# Reading a nanobody interface on acylphosphatase

The target is an acylphosphatase from Gemmatimonas. The site is one face of a helix and the loops beside it, and the binder is a 112-residue nanobody (VHH). The structures and binding effects described here are inferred by computation, and none has been observed experimentally.

Target sequence: MEQGTSRRFRVSGRVQGVGFRWFVKEEARRLELRGWVRNEPNGDVLLEASGGTEALEELQALVRMGPPGAQVTRLVREAPDTLGDVSLPFPFAVHR

Starting nanobody: EVQLVESGGGLVQAGGSLRLSCVASGISPSDFRLAWYRQPPGNERDWVATIVDGWKAYADSVKGRFTVSRDNAKNTLYLQMNSLEPEDTATYYCWDYLNNIWGQGTLVTVSS

A model of the two together, with the target as the first chain:
Amino acid sequence: MEQGTSRRFRVSGRVQGVGFRWFVKEEARRLELRGWVRNEPNGDVLLEASGGTEALEELQALVRMGPPGAQVTRLVREAPDTLGDVSLPFPFAVHR
Amino acid sequence: EVQLVESGGGLVQAGGSLRLSCVASGISPSDFRLAWYRQPPGNERDWVATIVDGWKAYADSVKGRFTVSRDNAKNTLYLQMNSLEPEDTATYYCWDYLNNIWGQGTLVTVSS
Repeated sequence: MEQGTSRRFRVSGRVQGVGFRWFVKEEARRLELRGWVRNEPNGDVLLEASGGTEALEELQALVRMGPPGAQVTRLVREAPDTLGDVSLPFPFAVHR
Repeated sequence: EVQLVESGGGLVQAGGSLRLSCVASGISPSDFRLAWYRQPPGNERDWVATIVDGWKAYADSVKGRFTVSRDNAKNTLYLQMNSLEPEDTATYYCWDYLNNIWGQGTLVTVSS
């Protein structure tokens, strides 16, 4: 059982309406990561994930690429909510 | 080795319909990462539609007219194109965006 590191990513660009949240969910579940992803009112996508460092790095690379139709112009790593890492959803969830 | 074969293109009158297929080989259903693109004559390839874990996404220009779907048993991606317009004339491609592999394309010509 990996007692993971948590990371939070804010993704900007043409990232809503292109299947981005479902893409993140699909890849995060394959990587066995806990977490969630949601659309933000300003057009960003926000996600928080916890798990092994290699899995988190792979997720970050996939998020930077995005699904077809997406155009990621900015990816910012934010401070995670450290109180939430054990409460992060498993399997990885899409929030509104 | 992943191979993608598109079919279903042809000549159709404006207002008509076509259904395109993309048959994938060498890819398991759990690795299914396919999207539709199109290349109008003399232009760059443009994204058309993607299905990700059941979620369907479309370019604005085709919303309400095109429907993407998949059949895991046949390892096939479909594009149902309704209310076709001359601007939909293009070679339509299937793209495996996980492996960066393209099909050969199928030509759709919409006459006025």

Residues are numbered sequentially along each chain, without an antibody numbering scheme. The target's helix presents aromatic W22 and F23 and charged K25, E26, E27 and R30, while its loops supply G17, V18, G19, P67, P68 and G69.

Every swap is in the nanobody. Each design is built on and compared with the working design, the best one so far, which changes only when a design scores above it.

## 1. What does V52W do in CDR2?

It scores about level with the starting design and is not kept. Valine rests against the target's W22 and F23, and the larger tryptophan also reaches G19, E26 and P67. However, the binder's D53 loses its salt bridge to target K25, and its W55 leaves target G19. The gains and losses may cancel.

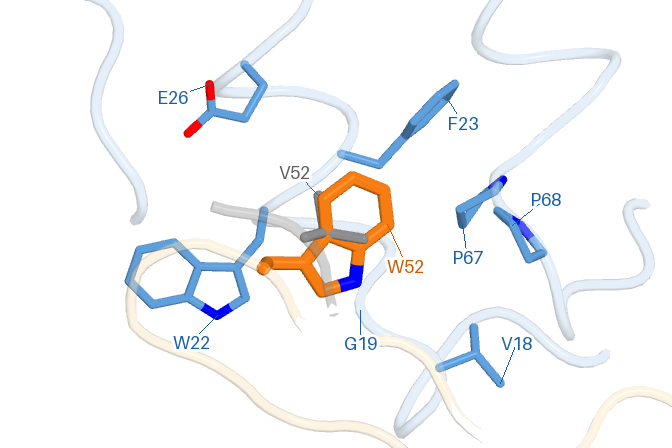
V52W near target G19, W22, F23, E26 and P67, with the old side chain gray, the new one orange and target residues blue. Here and below, any dashes link polar atoms that lie close in one sampled model; the description keeps to bonds found in a majority of the models.

## 2. How does D53V fare next door?

This swap is predicted to weaken binding greatly. The CDR2 aspartate forms a salt bridge with target K25, which uncharged valine cannot do. That loss may contribute, but the variant has no reliable modelled position on the target, so the cause is uncertain.

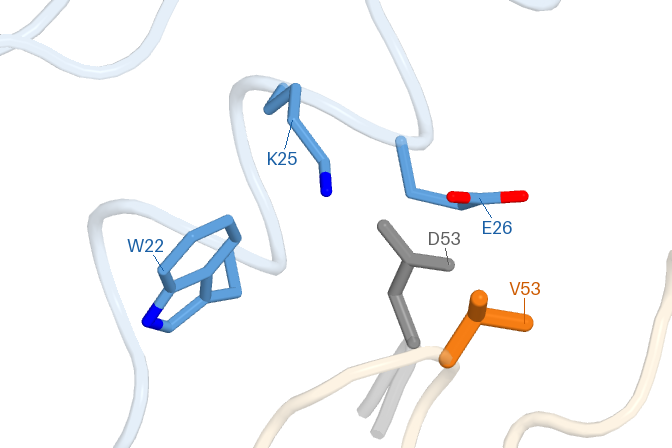
D53V with target W22, K25 and E26.

## 3. What follows from T50S?

The design scores above the start and becomes the working design. In CDR2, threonine presses against target P68, whereas serine, a methyl group smaller, only grazes it. The binder's D53 also ends up near the like-charged target E26. Neither change is an obvious gain, though serine may ease crowding around the proline.

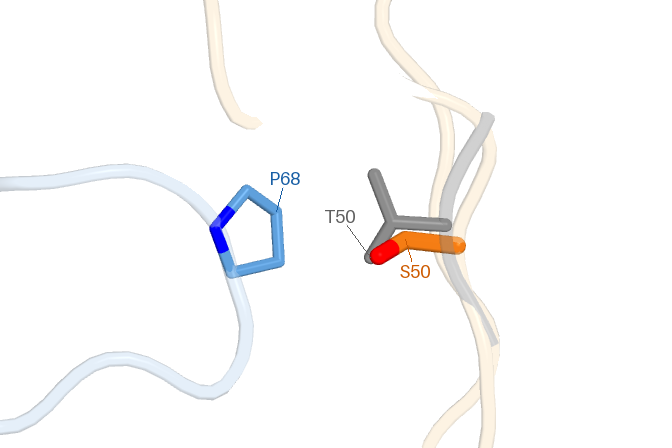
T50S beside target P68.

## 4. What happens when R33N and Y97F come together?

The pair is predicted to destabilize the complex severely. In the working design, R33 in CDR1 forms salt bridges with target E26 and E27, and Y97 in CDR3 lies against target P68. One swap removes a charge and the other a hydroxyl. No trustworthy binding geometry emerges, and this design cannot separate their effects.

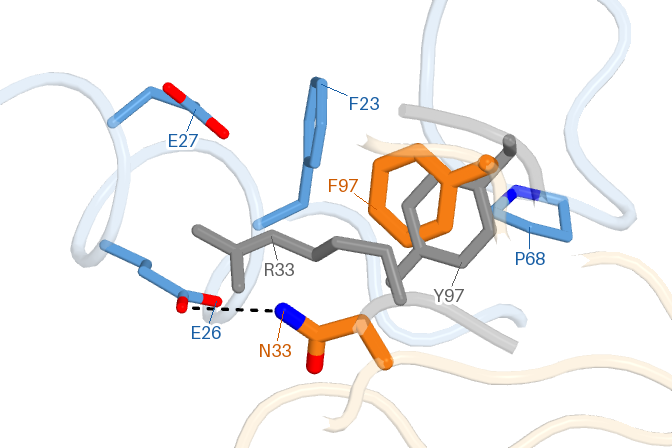
R33N and Y97F with target F23, E26, E27 and P68.

## 5. And Y97F alone?

It scores below the working design. Phenylalanine keeps the contact with target P68 and also meets F23, so the contacts do not explain the decline. The drop is smaller than in design 4, suggesting that R33N adds harm there. Tyrosine stays.

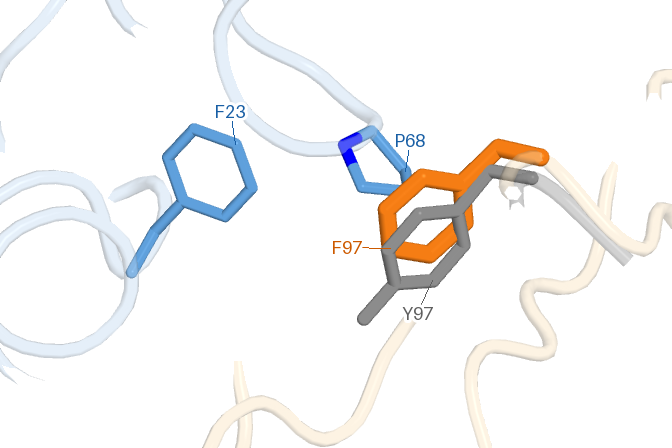
Y97F with target F23 and P68.

## 6. What is the effect of W55H?

It is predicted to strengthen binding, and it joins T50S in the working design. The CDR2 tryptophan touches target G19 and W22, while histidine touches only W22. A smaller, more polar ring may sit more comfortably here, although the contacts alone do not account for the gain.

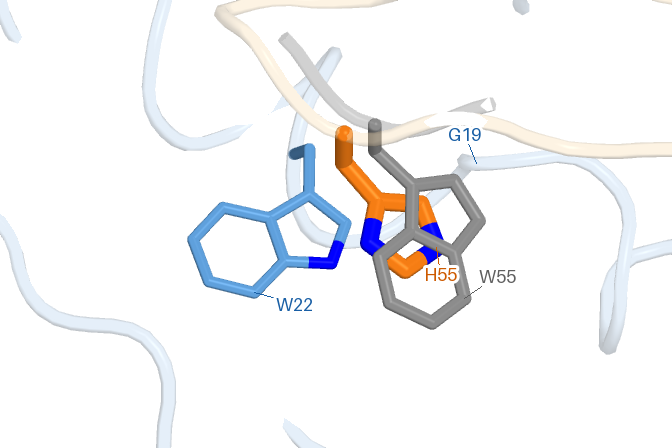
W55H with target G19 and W22.

## 7. How do H55Y and N100R work as a pair?

Together they score far below the working design. H55 leans on target W22, and N100 in CDR3 has no consistent partner on the target. The variant cannot be placed with confidence, so the cause could be the longer ring, the added positive charge or both.

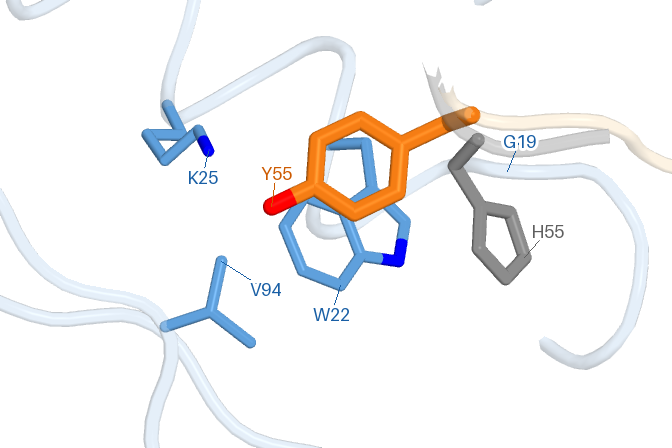
H55Y, with the variant laid onto the earlier design's pose, near target G19, W22, K25 and V94.

## 8. What does V52W do alongside S50 and H55?

Predicted binding is essentially unchanged, so valine remains. Tryptophan adds target G19 and P67 to the W22 and F23 contacts. Meanwhile the binder's D53 loses its touch on target W22 and its salt bridge to K25, and moves away from E26. Once more, the larger ring seems to gain at its neighbour's expense.

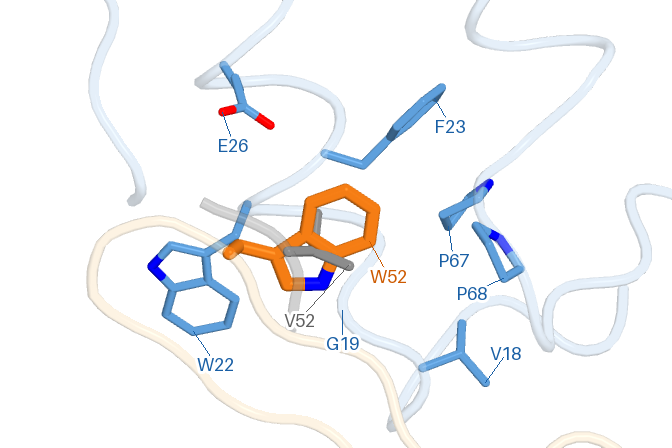
V52W with target G19, W22, F23 and P67.

## 9. And D53V in this background?

It is predicted to weaken binding, though less sharply than before. Valine keeps the aspartate's contacts with target W22 and E26 and removes the like-charge pairing with E26, but gives up the bridge to K25. The binder's V52 gains target G19, while its R33 loses the bridge to E26 and moves away from R30. The lost charge pairs plausibly outweigh the gains.

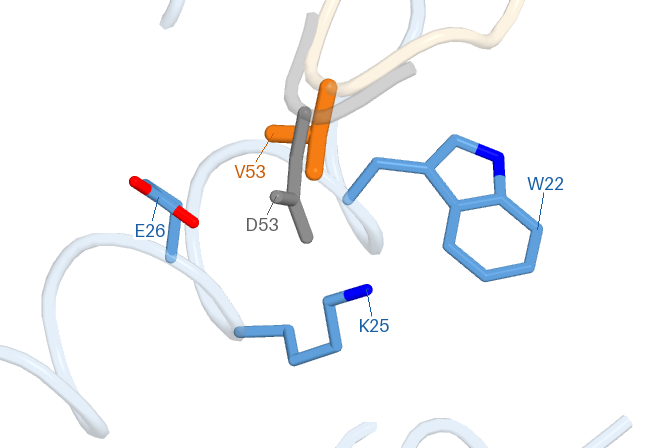
D53V with target W22, K25 and E26.

## 10. What comes of S50R?

The design scores far below the working design and has no dependable modelled fit. Serine only brushes target P68, and arginine brings a long, charged chain to this largely nonpolar spot. Since serine also outscores threonine, space here is probably limited.

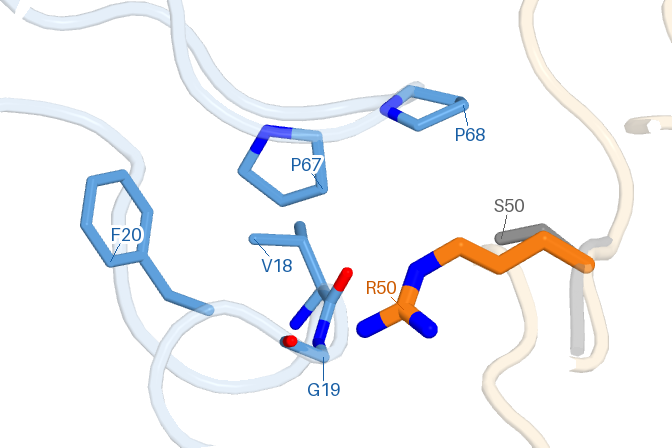
S50R, with the variant laid onto the earlier design's pose, near target V18, G19, F20, P67 and P68.

## 11. What if V52W and D53V are combined?

The pair is predicted to stabilize the complex, and both swaps enter the working design. W52 extends beyond target W22 and F23 to V18, G19, E26 and P67. V53 trades the aspartate's contacts, including the K25 salt bridge, for a backbone hydrogen bond to target E26. The binder's R33 lets go of E26 but keeps E27.

Separately, in this same background, V52W is neutral and D53V scores lower, so the gain belongs to the combination. Because tryptophan already costs the K25 bridge, the aspartate may have little left to offer, and replacing it may let the loop settle against the helix.

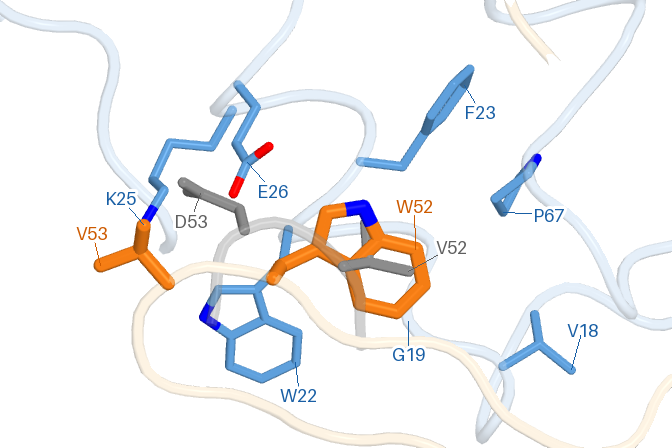
V52W and D53V with target V18, G19, W22, F23, K25, E26 and P67.

## 12. How does R33I change things?

It is predicted to weaken binding drastically, leaving the nanobody's placement unresolved. Arginine lies along target E27 and forms a salt bridge with it, despite the nearby positive R30. Isoleucine has neither the reach nor the charge, which probably explains the loss.

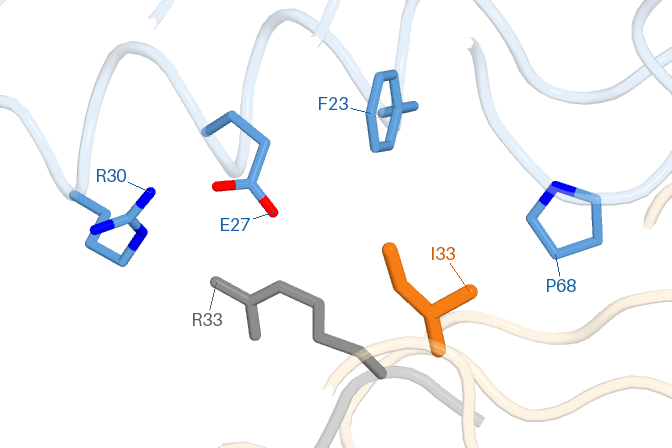
R33I with target F23, E27, R30 and P68.

## 13. What about V53T?

The two designs score about the same, and valine stays. Threonine has a similar shape and retains the backbone hydrogen bond to target E26. A bond made through the backbone can plausibly tolerate this change in side-chain polarity.

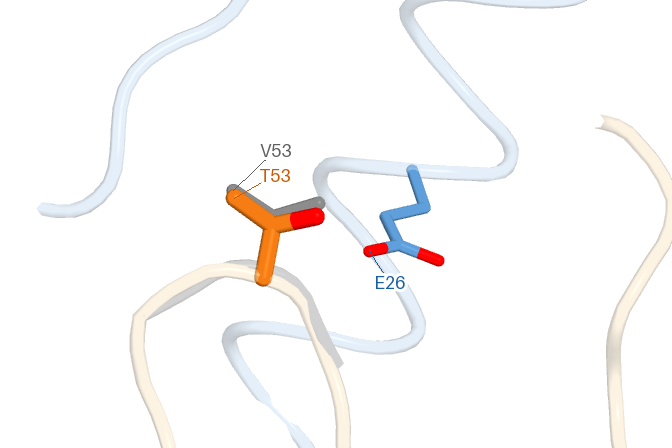
V53T beside target E26.

## 14. Where do W52H and Y97P lead?

This design falls far below the working design. W52 spans the target's helix and both loops, and Y97 covers target F23 and P68. Histidine offers less surface, while proline removes an aromatic ring and constrains the backbone. With no credible arrangement of the complex, neither swap can be singled out.

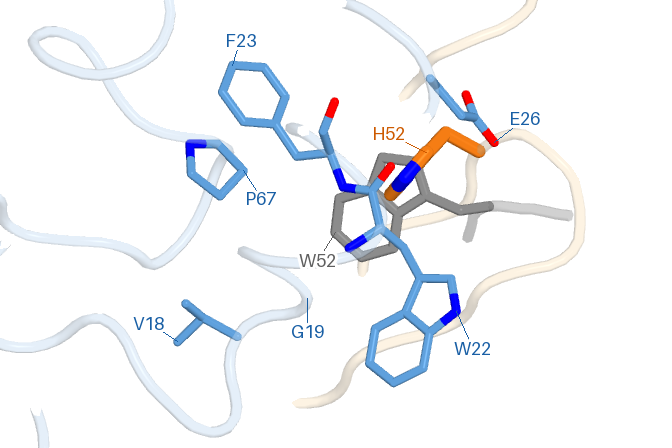
W52H, with the variant laid onto the earlier design's pose, near target V18, G19, W22, F23, E26 and P67.

## 15. What does Y58V do at the edge of the site?

It is predicted to destabilize the complex greatly, and no convincing pose is found. Y58 in CDR2 only skims target G17, a contact too faint to explain the result.

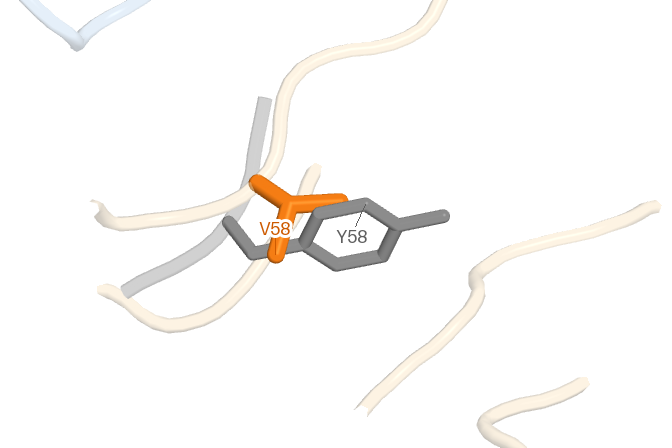
Y58V, with no target residue close enough to be drawn.

## 16. How does Y58N compare?

It too scores far below the working design, with its placement uncertain. Asparagine is polar, like the tyrosine hydroxyl, but lacks the ring that brushes target G17. Polarity alone seems insufficient here.

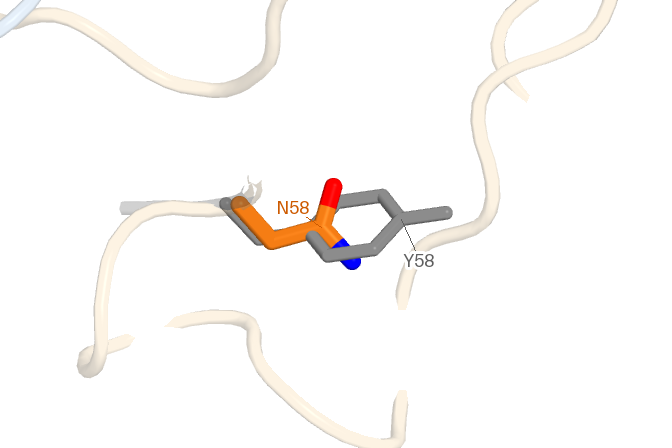
Y58N, with no target residue close enough to be drawn.

## 17. What is the result of A35S?

Predicted binding weakens sharply, and the model cannot settle on a complex. A35 in CDR1 sits against target P68. Serine adds a hydroxyl, which may be costly to bury beside a nonpolar proline ring.

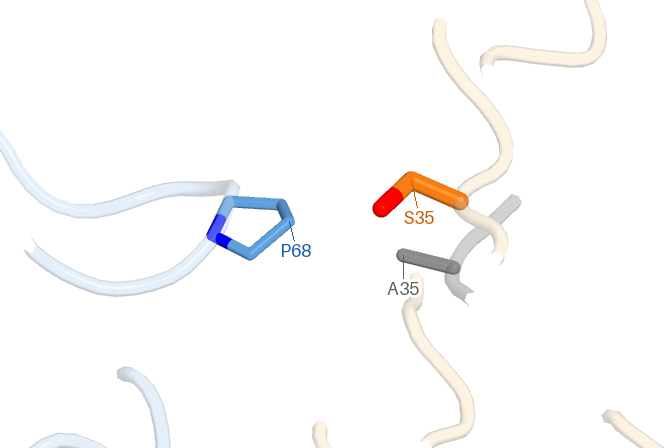
A35S beside target P68.

## 18. What happens with Y58H?

The design scores far below the working design and again lacks a reliable pose. Histidine retains an aromatic ring, yet fares like valine and asparagine. Given how lightly Y58 meets target G17, tyrosine may instead support the nanobody's own structure.

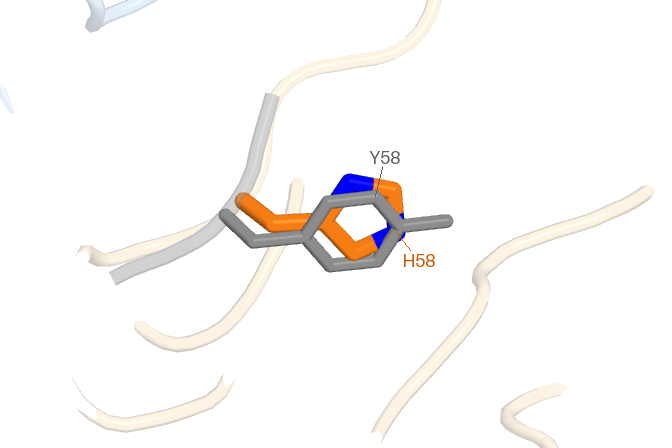
Y58H, with no target residue close enough to be drawn.

## 19. How do R33T and Y58N fare together?

They are predicted to destabilize the complex severely, with no clear binding mode. Threonine cannot reproduce the salt bridge from R33 to target E27, and asparagine removes the ring near target G17. Y58N causes a large drop alone, so the contribution of R33T is unknown.

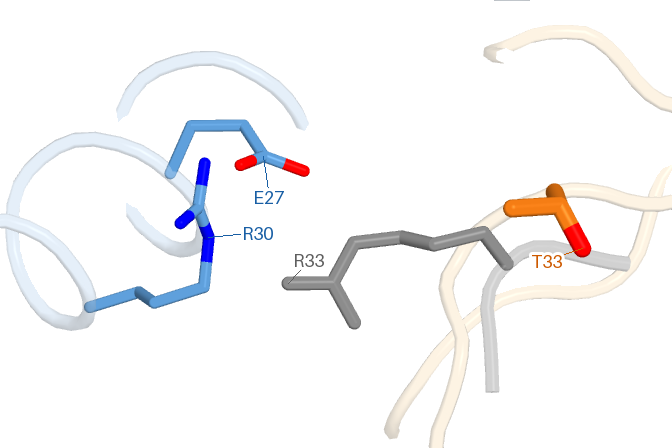
R33T with target E27 and R30.

## What this target favors

The best design is design 11, carrying T50S, V52W, D53V and W55H. It scores far above the start, and its predicted interface is moderately confident.

Final nanobody: EVQLVESGGGLVQAGGSLRLSCVASGISPSDFRLAWYRQPPGNERDWVASIWVGHKAYADSVKGRFTVSRDNAKNTLYLQMNSLEPEDTATYYCWDYLNNIWGQGTLVTVSS

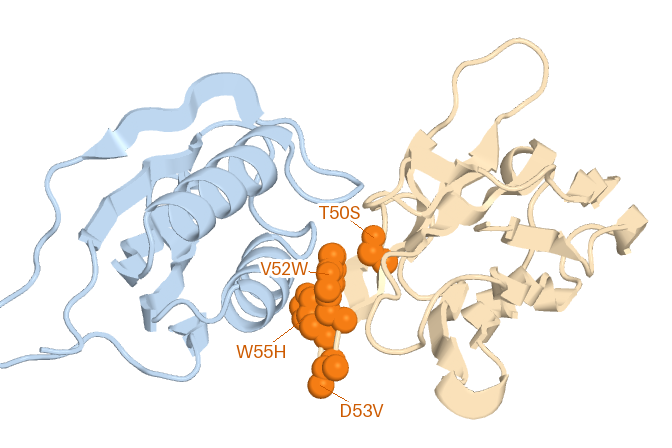
The whole final complex, with the target pale blue, the binder pale orange and the side chains that differ from the start as orange spheres.

The predictions favor a largely nonpolar cradle for target P68, formed by the binder's A35, Y37, W47, W95 and Y97. Alanine is preferred to serine at 35, tyrosine to phenylalanine at 97, and a small serine nearby at 50. The binder's W47 and A57 cover target V18, although Y37, W47, A57 and W95 are never varied here.

Against the target's helix, the predictions favor a broad tryptophan at 52, provided it comes with an uncharged residue at 53, either valine or threonine, making a backbone hydrogen bond to target E26. They also favor histidine at 55 against target W22, and a long, positive arginine at 33 paired with target E27.

The predictions argue against removing that arginine, putting arginine at 50, swapping D53 for valine without W52, or replacing Y58, however small its contact with the target appears.